Mutating a nanobody against prefoldin subunit alpha

The starting design is a 117-residue nanobody that sits against a helical face of prefoldin subunit alpha from Thermogymnomonas acidicola. Every structure here is computed, and every verdict on binding is drawn from those structures, with nothing measured.

Target sequence: MAGEEQVDVAEQIQYIKGLIDTTEAQIQVLSRALEDMIRARSILEDASLRSSKSLRVSIGAGIYVDAKLNLEEKVMVPIGSDTYIQESAEDAVKRLKSNEEEVKDSLGRLYAQRDELTIRYNNLLALVQASAQGR

Starting nanobody: QVQLVESGGGLVQAGGSLRLSCAASGIIVGDLSMAWYRQDPGKQRALVARIAPYDYIQYDDSVKGRFTISRDNAKNTVHLQMNSLKPEDTAVYYCNAINSRRLENYWGQGTQVTVSS

Co-folded model of the target and the binder:
């Protein structure tokens, strides 16, 4: 029946919108993680910080101190579950590049999912609007 | 109002190349997910290539290595470079833009690509 079909389509529209919202939330989490990784890698690759350039580091209460990075020694890299390993800055850069590629691939799949869901959402909306106008 | 205008289609022999262009107005190409879809007679539109934020690019398996999607933010355009064309690439090609914040998708009018054997 026409009324029952519009209710079923309306339920599908709400379901798809929920999936879009979930997918968008996942995109935001991964985008932030990617930006974090790029920033860390940029610091590790900065030749001026390896030579003698200082950074300003916040110690709280709006107070900053100048600090020099020790990039000649190993850096501590998280590998999950509060576990860290120590490795060279060069190896950390390689790890970050690999992780960035994985996150970029995941983002690509999420964008594809969101875009397909958005097209489905609009197709269903058009069906509802066409049915209402035909009545 | 959003408008997408495709150009660059036409007739080409197998093995040849075409460059499709999508001129956008009413949106900023760099802010959105942009894509090329194709439509065969009697079928639904199928994804050919997508370029998403951070220049994240996906291709349908049938076109990998032959087609390249890109965008030119200065001209507010998206391009599809189509190399090594095959007769099975014959279709109407549509530009698509997705605005997820508004839950909207936009389509161009399409451009015909015909590849003769």
């Amino acid at each position: 029946m026409a009324g029952e079909e519009q209710v079923d389509v309306a339920e599908q529209i709400q379901y798809i919108k929920g999936l879009i919202d979930t997918t968008e939330a996942q995109i935001q989490v991964l985008s932030r993680a990617l930006e974090d990784m790029i920033r860390a890698r940029s610091i590790l690759e900065d030749a001026s910080l390896r030579s003698s350039k200082s950074l300003r580091v916040s110690i709280g209460a709006g107070i900053y101190v100048d600090a020099k990075l020790n990039l000649e020694e190993k850096v501590m890299v998280p590998i999950g579950s509060d576990t860290y390993i120590q490795e060279s800055a060069e190896d950390a850069v390689k790890r970050l590049k690999s992780n960035e590629e994985e996150v970029k691939d995941s983002l690509g799949r999420l964008y594809a999912q969101r875009d397909e869901l958005t097209i489905r959402y609009n197709n269903l909306l058009a069906l509802v609007q066409a049915s209402a106008q035909g009545r | 109002q959003v408008q997408l205008v495709e150009s660059g289609g036409g007739l080409v022999q197998a093995g040849g190349s075409l460059r499709l262009s999508c001129a956008a107005s009413g949106i900023i190409v760099g802010d959105l997910s942009m894509a090329w879809y194709r439509q065969d007679p009697g079928k639904q539109r199928a994804l050919v290539a997508r370029i998403a934020p951070y220049d994240y690019i996906q291709y349908d398996d049938s076109v990998k290595g032959r087609f390249t999607i890109s965008r030119d933010n200065a001209k507010n355009t998206v391009h599809l470079q189509m190399n090594s064309l095959k007769p099975e690439d014959t279709a109407v090609y549509y530009c698509n833009a997705i605005n997820s914040r508004r839950l909207e998708n936009y389509w161009g009018q399409g451009t015909q690509v015909t590849v003769s054997s």

Numbering runs sequentially along each chain, not by an antibody scheme. In CDR1, binder Ser33 hydrogen bonds to target Asp115. In CDR2, Arg50 forms salt bridges with target Asp115 and Glu116, Ala52 and Pro53 rest against Tyr111, Tyr54 hydrogen bonds to Glu35, and Tyr56 lies over Lys104, Asp105 and Gly108.

In CDR3, Ile98 covers target Asp115, Thr118 and Ile119, and Ser100 hydrogen bonds to Arg114. Binder Leu103 reaches Lys17, Ile20 and Tyr121, while its backbone and Asn105 both hydrogen bond to target Asn122. Each mutant is built on and compared with the reference, the best design so far, which is initially this one.

If P53L is made, the binder is predicted to bind the target worse. Leucine touches target Tyr111 as proline does, but binder Asn105, over in CDR3, loses its hydrogen bond to target Asn122. Whether that distant loss is the cause is unclear, and the starting design remains the reference.

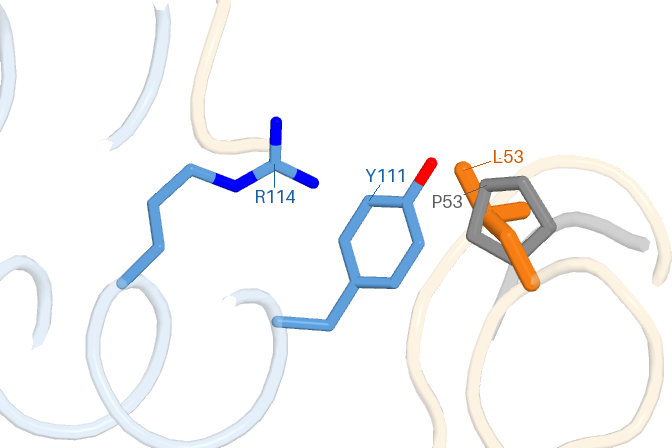
P53L beside target Tyr111 and Arg114, with the old side chain in gray, the new one in orange and target residues in blue. The close-ups each come from a single predicted structure, whose polar contacts are dashed; the text goes by what most predictions agree on, which may be fewer bonds.

The modelled interaction of the S33G+I98V mutant gains strength over the reference. Glycine gives up the serine's hydrogen bond and only grazes target Asp115, while valine, one carbon smaller than isoleucine, still covers Asp115, Thr118 and Ile119. Binder Tyr54 picks up target Lys104 and Tyr56 picks up Ala112, although Arg50 loses its salt bridge to Asp115 and Ala52 and Asn105 each lose a contact. Smaller side chains may let the loops settle more comfortably, but neither mutation can be credited alone. Both enter the reference.

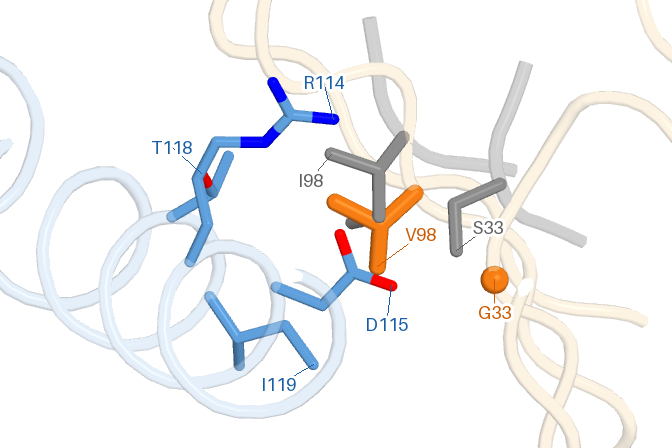
S33G+I98V with target Arg114, Asp115, Thr118 and Ile119.

The predicted effect of Y54F on binding is about neutral. Phenylalanine meets the same target residues as the tyrosine does in the reference: Leu34, Lys104, Leu107 and Tyr111. The hydroxyl therefore seems dispensable on this largely nonpolar patch. The reference keeps Tyr54.

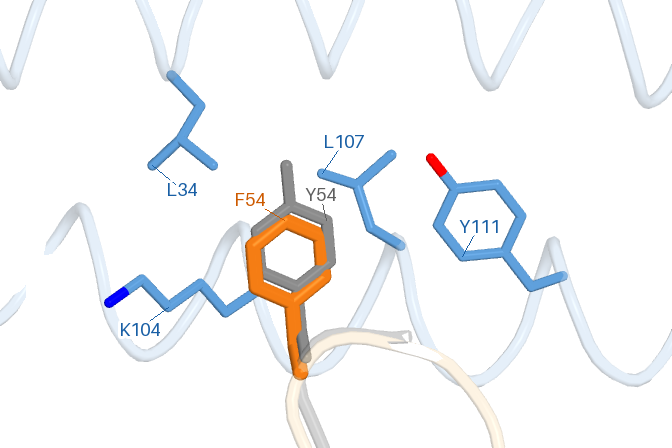
Y54F with target Leu34, Lys104, Leu107 and Tyr111.

The V98A+L103P change is expected to hurt binding badly. The mutant has no reliable placement on the target, so its contacts cannot be read. Alanine offers less surface to target Thr118 and Ile119, and proline both removes the leucine that reaches Ile20 and Tyr121 and constrains a backbone that bonds to Asn122. Either could be responsible.

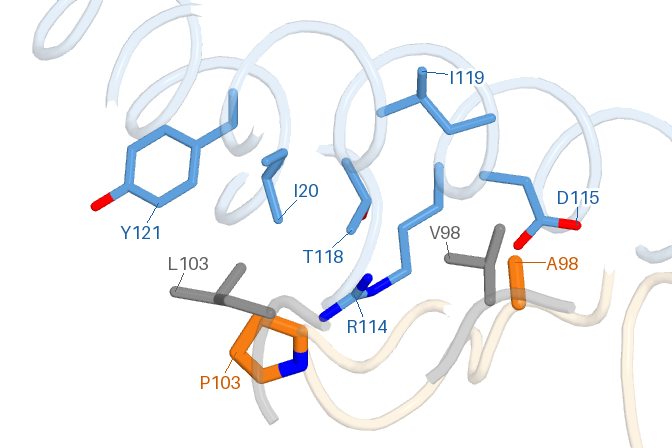
V98A+L103P with target Ile20, Asp115, Thr118, Ile119 and Tyr121.

With G33Q, the binder is predicted to bind far worse. Glutamine restores a hydrogen bond to target Asp115 and touches Tyr111, which looks attractive locally. However, binder Tyr54 leaves target Leu34, Lys104 and Leu107 for Glu35. The likely reading is that a long side chain at 33 disturbs the seating of CDR2, at a cost the new bond cannot repay.

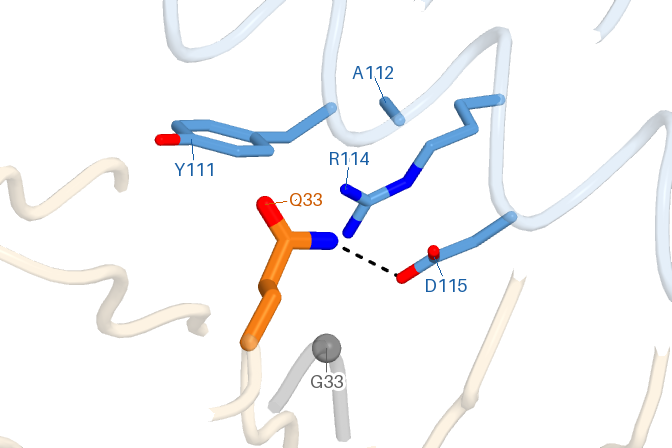
G33Q with target Tyr111, Ala112, Arg114 and Asp115.

The computed interaction of V98N+E104L loses strength against the reference. Asparagine at 98 keeps target Asp115 but lets go of Thr118 and Ile119, while binder position 104 stays at the fringe of Thr118 and Asn122 as either glutamate or leucine. The contacts point toward 98, where a polar amide is a poor partner for an isoleucine, though the pair is not separated.

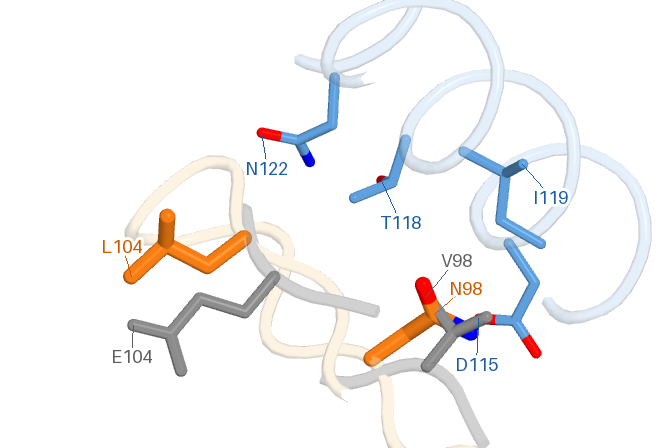
V98N+E104L with target Asp115, Thr118, Ile119 and Asn122.

The effect of R50D+Y54Q on predicted binding is negative. The nanobody adopts a different pose, in which binder Asp50 forms a salt bridge with target Arg39 but also lies close to the like-charged Asp36, and Gln54 finds no lasting partner. An acid at 50 plausibly dislikes the original site near target Asp115 and Glu116, and glutamine gives up the ring that lay against Leu107 and Tyr111.

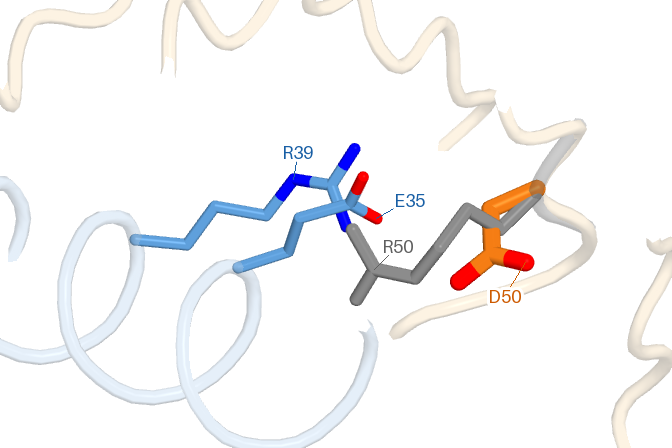
R50D near target Glu35 and Arg39, with the old binder laid onto the new pose.

The R50F+L103N change is modelled as very damaging to binding. No dependable pose emerges. Phenylalanine removes a positive charge beside an acidic stretch of the target, and asparagine puts a polar group where leucine meets target Ile20 and Tyr121. Their shares of the damage are unknown.

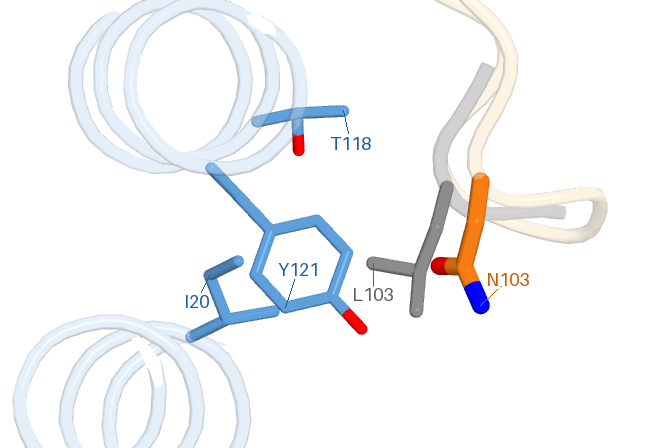
L103N with target Ile20, Thr118 and Tyr121, the mutant laid onto the earlier design's pose.

Making A52Y+S100R is expected to leave the binder much weaker. Both new residues find partners: Tyr52 lies against target Tyr111 and Ala112 and hydrogen bonds to Asp115, and Arg100 forms a salt bridge with Glu24. But Arg100 also sits near the positive target Arg114, and the serine's hydrogen bonds to Arg114, Asp115 and Thr118 are gone. Binder Pro53 and Tyr54 both lose Tyr111, which suggests that the added bulk pushes CDR2 out of place.

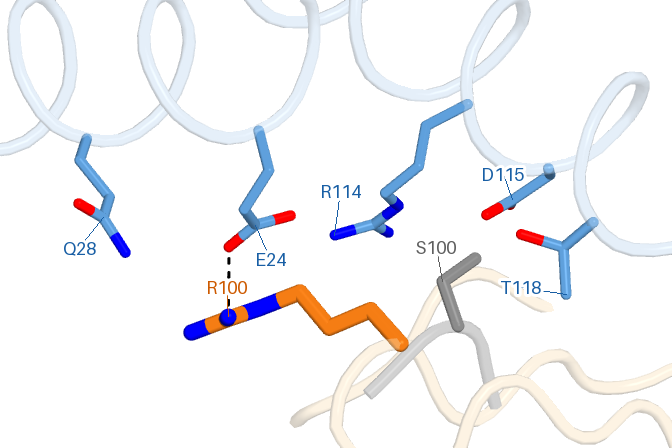
S100R with target Glu24, Arg114, Asp115 and Thr118.

The Y54V mutant roughly keeps the predicted strength of the reference. Valine no longer reaches target Leu34 or Lys104 but holds Leu107 and Tyr111, and binder Ala52 regains Tyr111 as Tyr56 loses Ala112. Together with Y54F, this suggests that position 54 needs nonpolar contact with Leu107 and Tyr111 more than it needs a ring. The reference is unchanged.

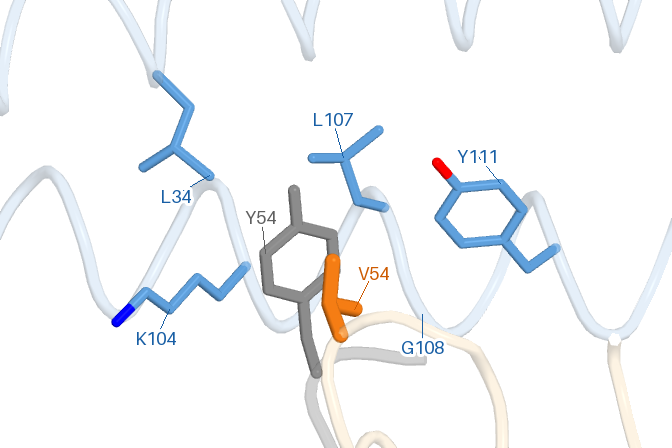
Y54V with target Leu34, Lys104, Leu107 and Tyr111.

The computed effect of R50L+P53F on binding is strongly negative. The pose changes, with binder Leu50 moving from target Ala112 to Ala25, Gln26 and Val29, and Phe53 from Tyr111 to Leu30 and Val103. The more hydrophobic loop finds another surface, apparently a poorer one. Arg50 may help specify the original site, though the ring at 53 could also force the move.

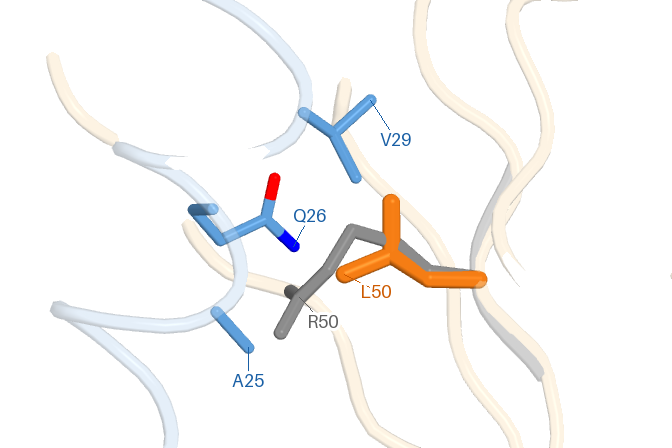
R50L near target Ala25, Gln26 and Val29, with the old binder laid onto the new pose.

The G33H+Y56E change sharply weakens predicted binding. Like glutamine, histidine at 33 touches target Tyr111 and hydrogen bonds to Asp115, and again binder Tyr54 loses Leu34 and Lys104. Glu56 touches Tyr111 but abandons the tyrosine's seat on target Gly108, Arg109 and Ala112. Binder Arg50 recovers its salt bridge to Asp115, yet the polar gains seem unable to offset the lost packing.

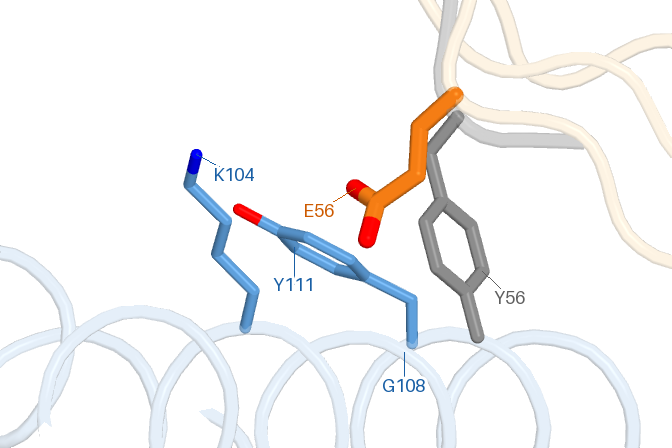
Y56E with target Lys104, Gly108 and Tyr111, the old binder laid onto the new pose.

If R50F+Y56D is made, the binder is predicted to bind far worse. The model cannot place it with any certainty. Small residues such as target Gly108 and Ala112 leave a flat stretch of helix that a ring can cover and a short aspartate probably cannot. R50F is shared with an earlier unplaced mutant, however, so the blame is uncertain.

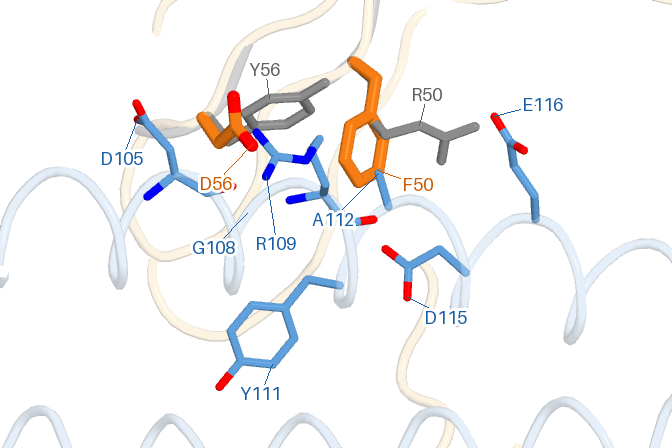
R50F+Y56D with target Gly108, Arg109, Ala112, Asp115 and Glu116, the mutant laid onto the earlier design's pose.

The modelled interaction of V98R+L103Y loses a great deal of strength against the reference. Again there is no trustworthy pose. Arginine might seem a match for target Asp115, but it replaces a compact group that also lies against Thr118 and Ile119. Tyrosine may likewise be too large for the leucine's place by Ile20 and Tyr121.

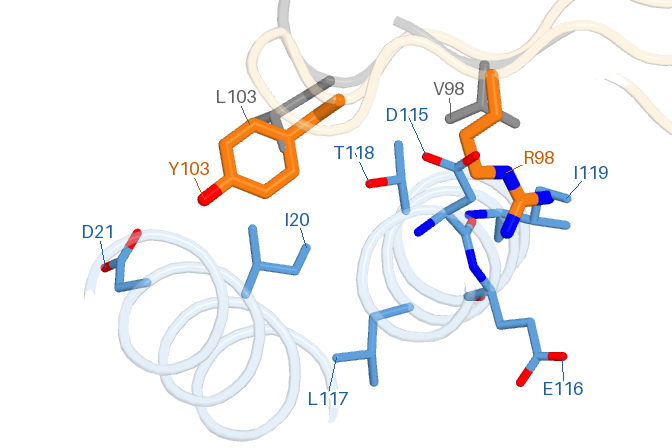
V98R+L103Y with target Ile20, Asp115, Thr118 and Ile119, the mutant laid onto the earlier design's pose.

The predicted effect of P53L, now made alongside Gly33 and Val98, is positive. As before, leucine stays on target Tyr111 and binder Asn105 loses its hydrogen bond to Asn122, so that loss alone cannot explain the earlier result. This time binder Ala52 closes onto target Tyr111 and Ala112, and framework Tyr37 reaches Ile119. The smaller residues at 33 and 98 may allow a seating that the starting design does not. Leu53 joins the reference.

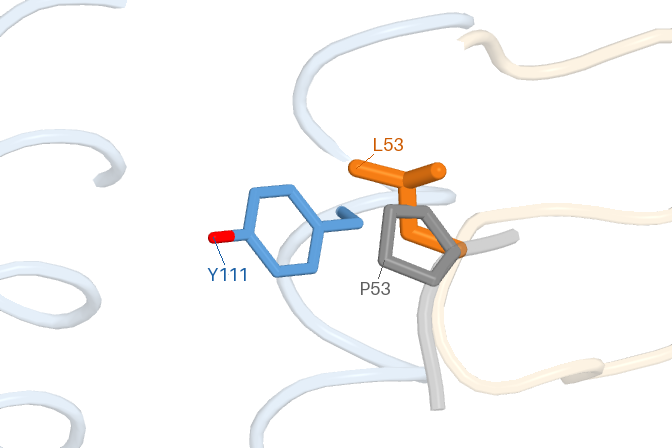
P53L beside target Tyr111.

The Y54L+E104L change is expected to help binding. Binder Leu54 drops target Leu34 and Lys104 but retains Leu107 and Tyr111, and Arg50 gains contact with Asp115. Leu104 remains at the edge of the interface, although losing a glutamate may suit a helix carrying Asp115 and Glu116. The contacts do not show which mutation supplies the gain, and both are carried forward.

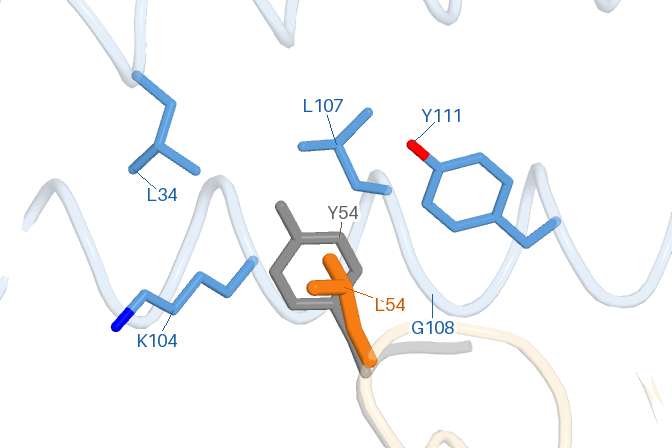
Y54L with target Leu34, Lys104, Leu107 and Tyr111.

With Y56N+N105G, the binder is predicted to bind worse. Asparagine at 56 touches only target Gly108, losing Arg109 and Ala112. Glycine at 105 makes a backbone hydrogen bond to target Asn122 but gives up the side-chain contact with Ile119. Both mutations reduce the surface laid against the helix, which probably outweighs the new bond, and neither is kept.

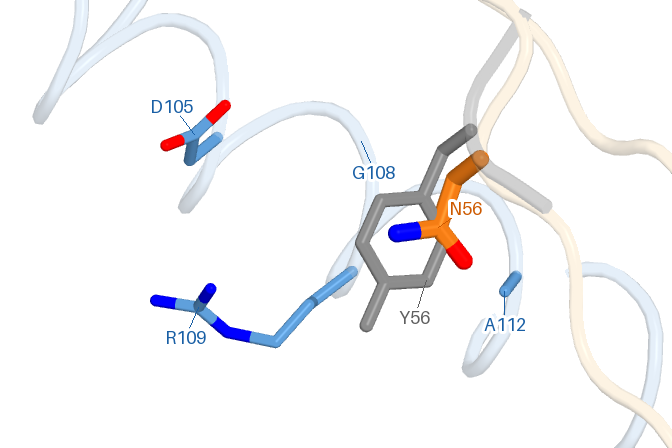
Y56N with target Asp105, Gly108, Arg109 and Ala112.

The best design overall is S33G+P53L+Y54L+I98V+E104L. It is predicted to bind far better than the starting design, and its interface is modelled with confidence.

Final nanobody: QVQLVESGGGLVQAGGSLRLSCAASGIIVGDLGMAWYRQDPGKQRALVARIALLDYIQYDDSVKGRFTISRDNAKNTVHLQMNSLKPEDTAVYYCNAVNSRRLLNYWGQGTQVTVSS

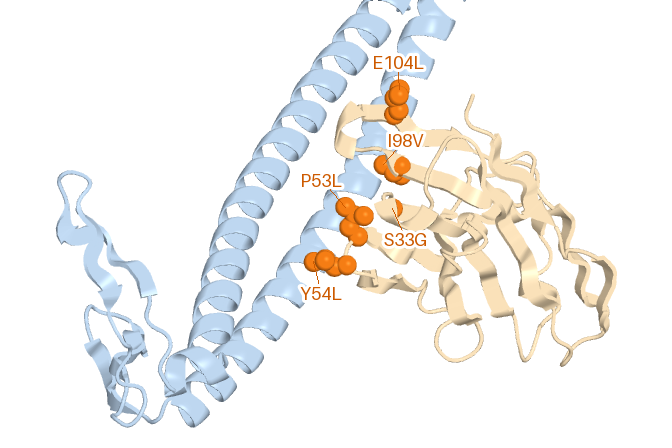
The whole final complex, with the target in pale blue, the binder in pale orange and side chains that differ from the start as orange spheres.

For this target, the predictions favor close, mostly nonpolar packing along the helix from Leu107 to Asn122. In CDR2 they favor a small residue at 52, leucine at 53 against target Tyr111 once 33 and 98 are trimmed, and a nonpolar residue at 54 against Leu107 and Tyr111. They also favor keeping the Tyr56 ring over target Gly108, Arg109 and Ala112, and Arg50 beside Ala112 and Asp115.

In CDR3 they favor a compact branched residue at 98 against target Thr118 and Ile119, serine at 100 to hydrogen bond with Asp115 and Thr118, leucine at 103 against Ile20 and Tyr121, and Asn105 on Ile119. Most of these preferences rest on paired mutations, so they are provisional for any single position.

The predictions disfavor bulk at 33, where glycine serves well, and disfavor replacing Arg50 or Leu103 or putting shorter polar residues at 56. Above all, they argue against gaining a hydrogen bond or salt bridge at the expense of packing, and, as P53L shows, against judging a mutation on one background alone.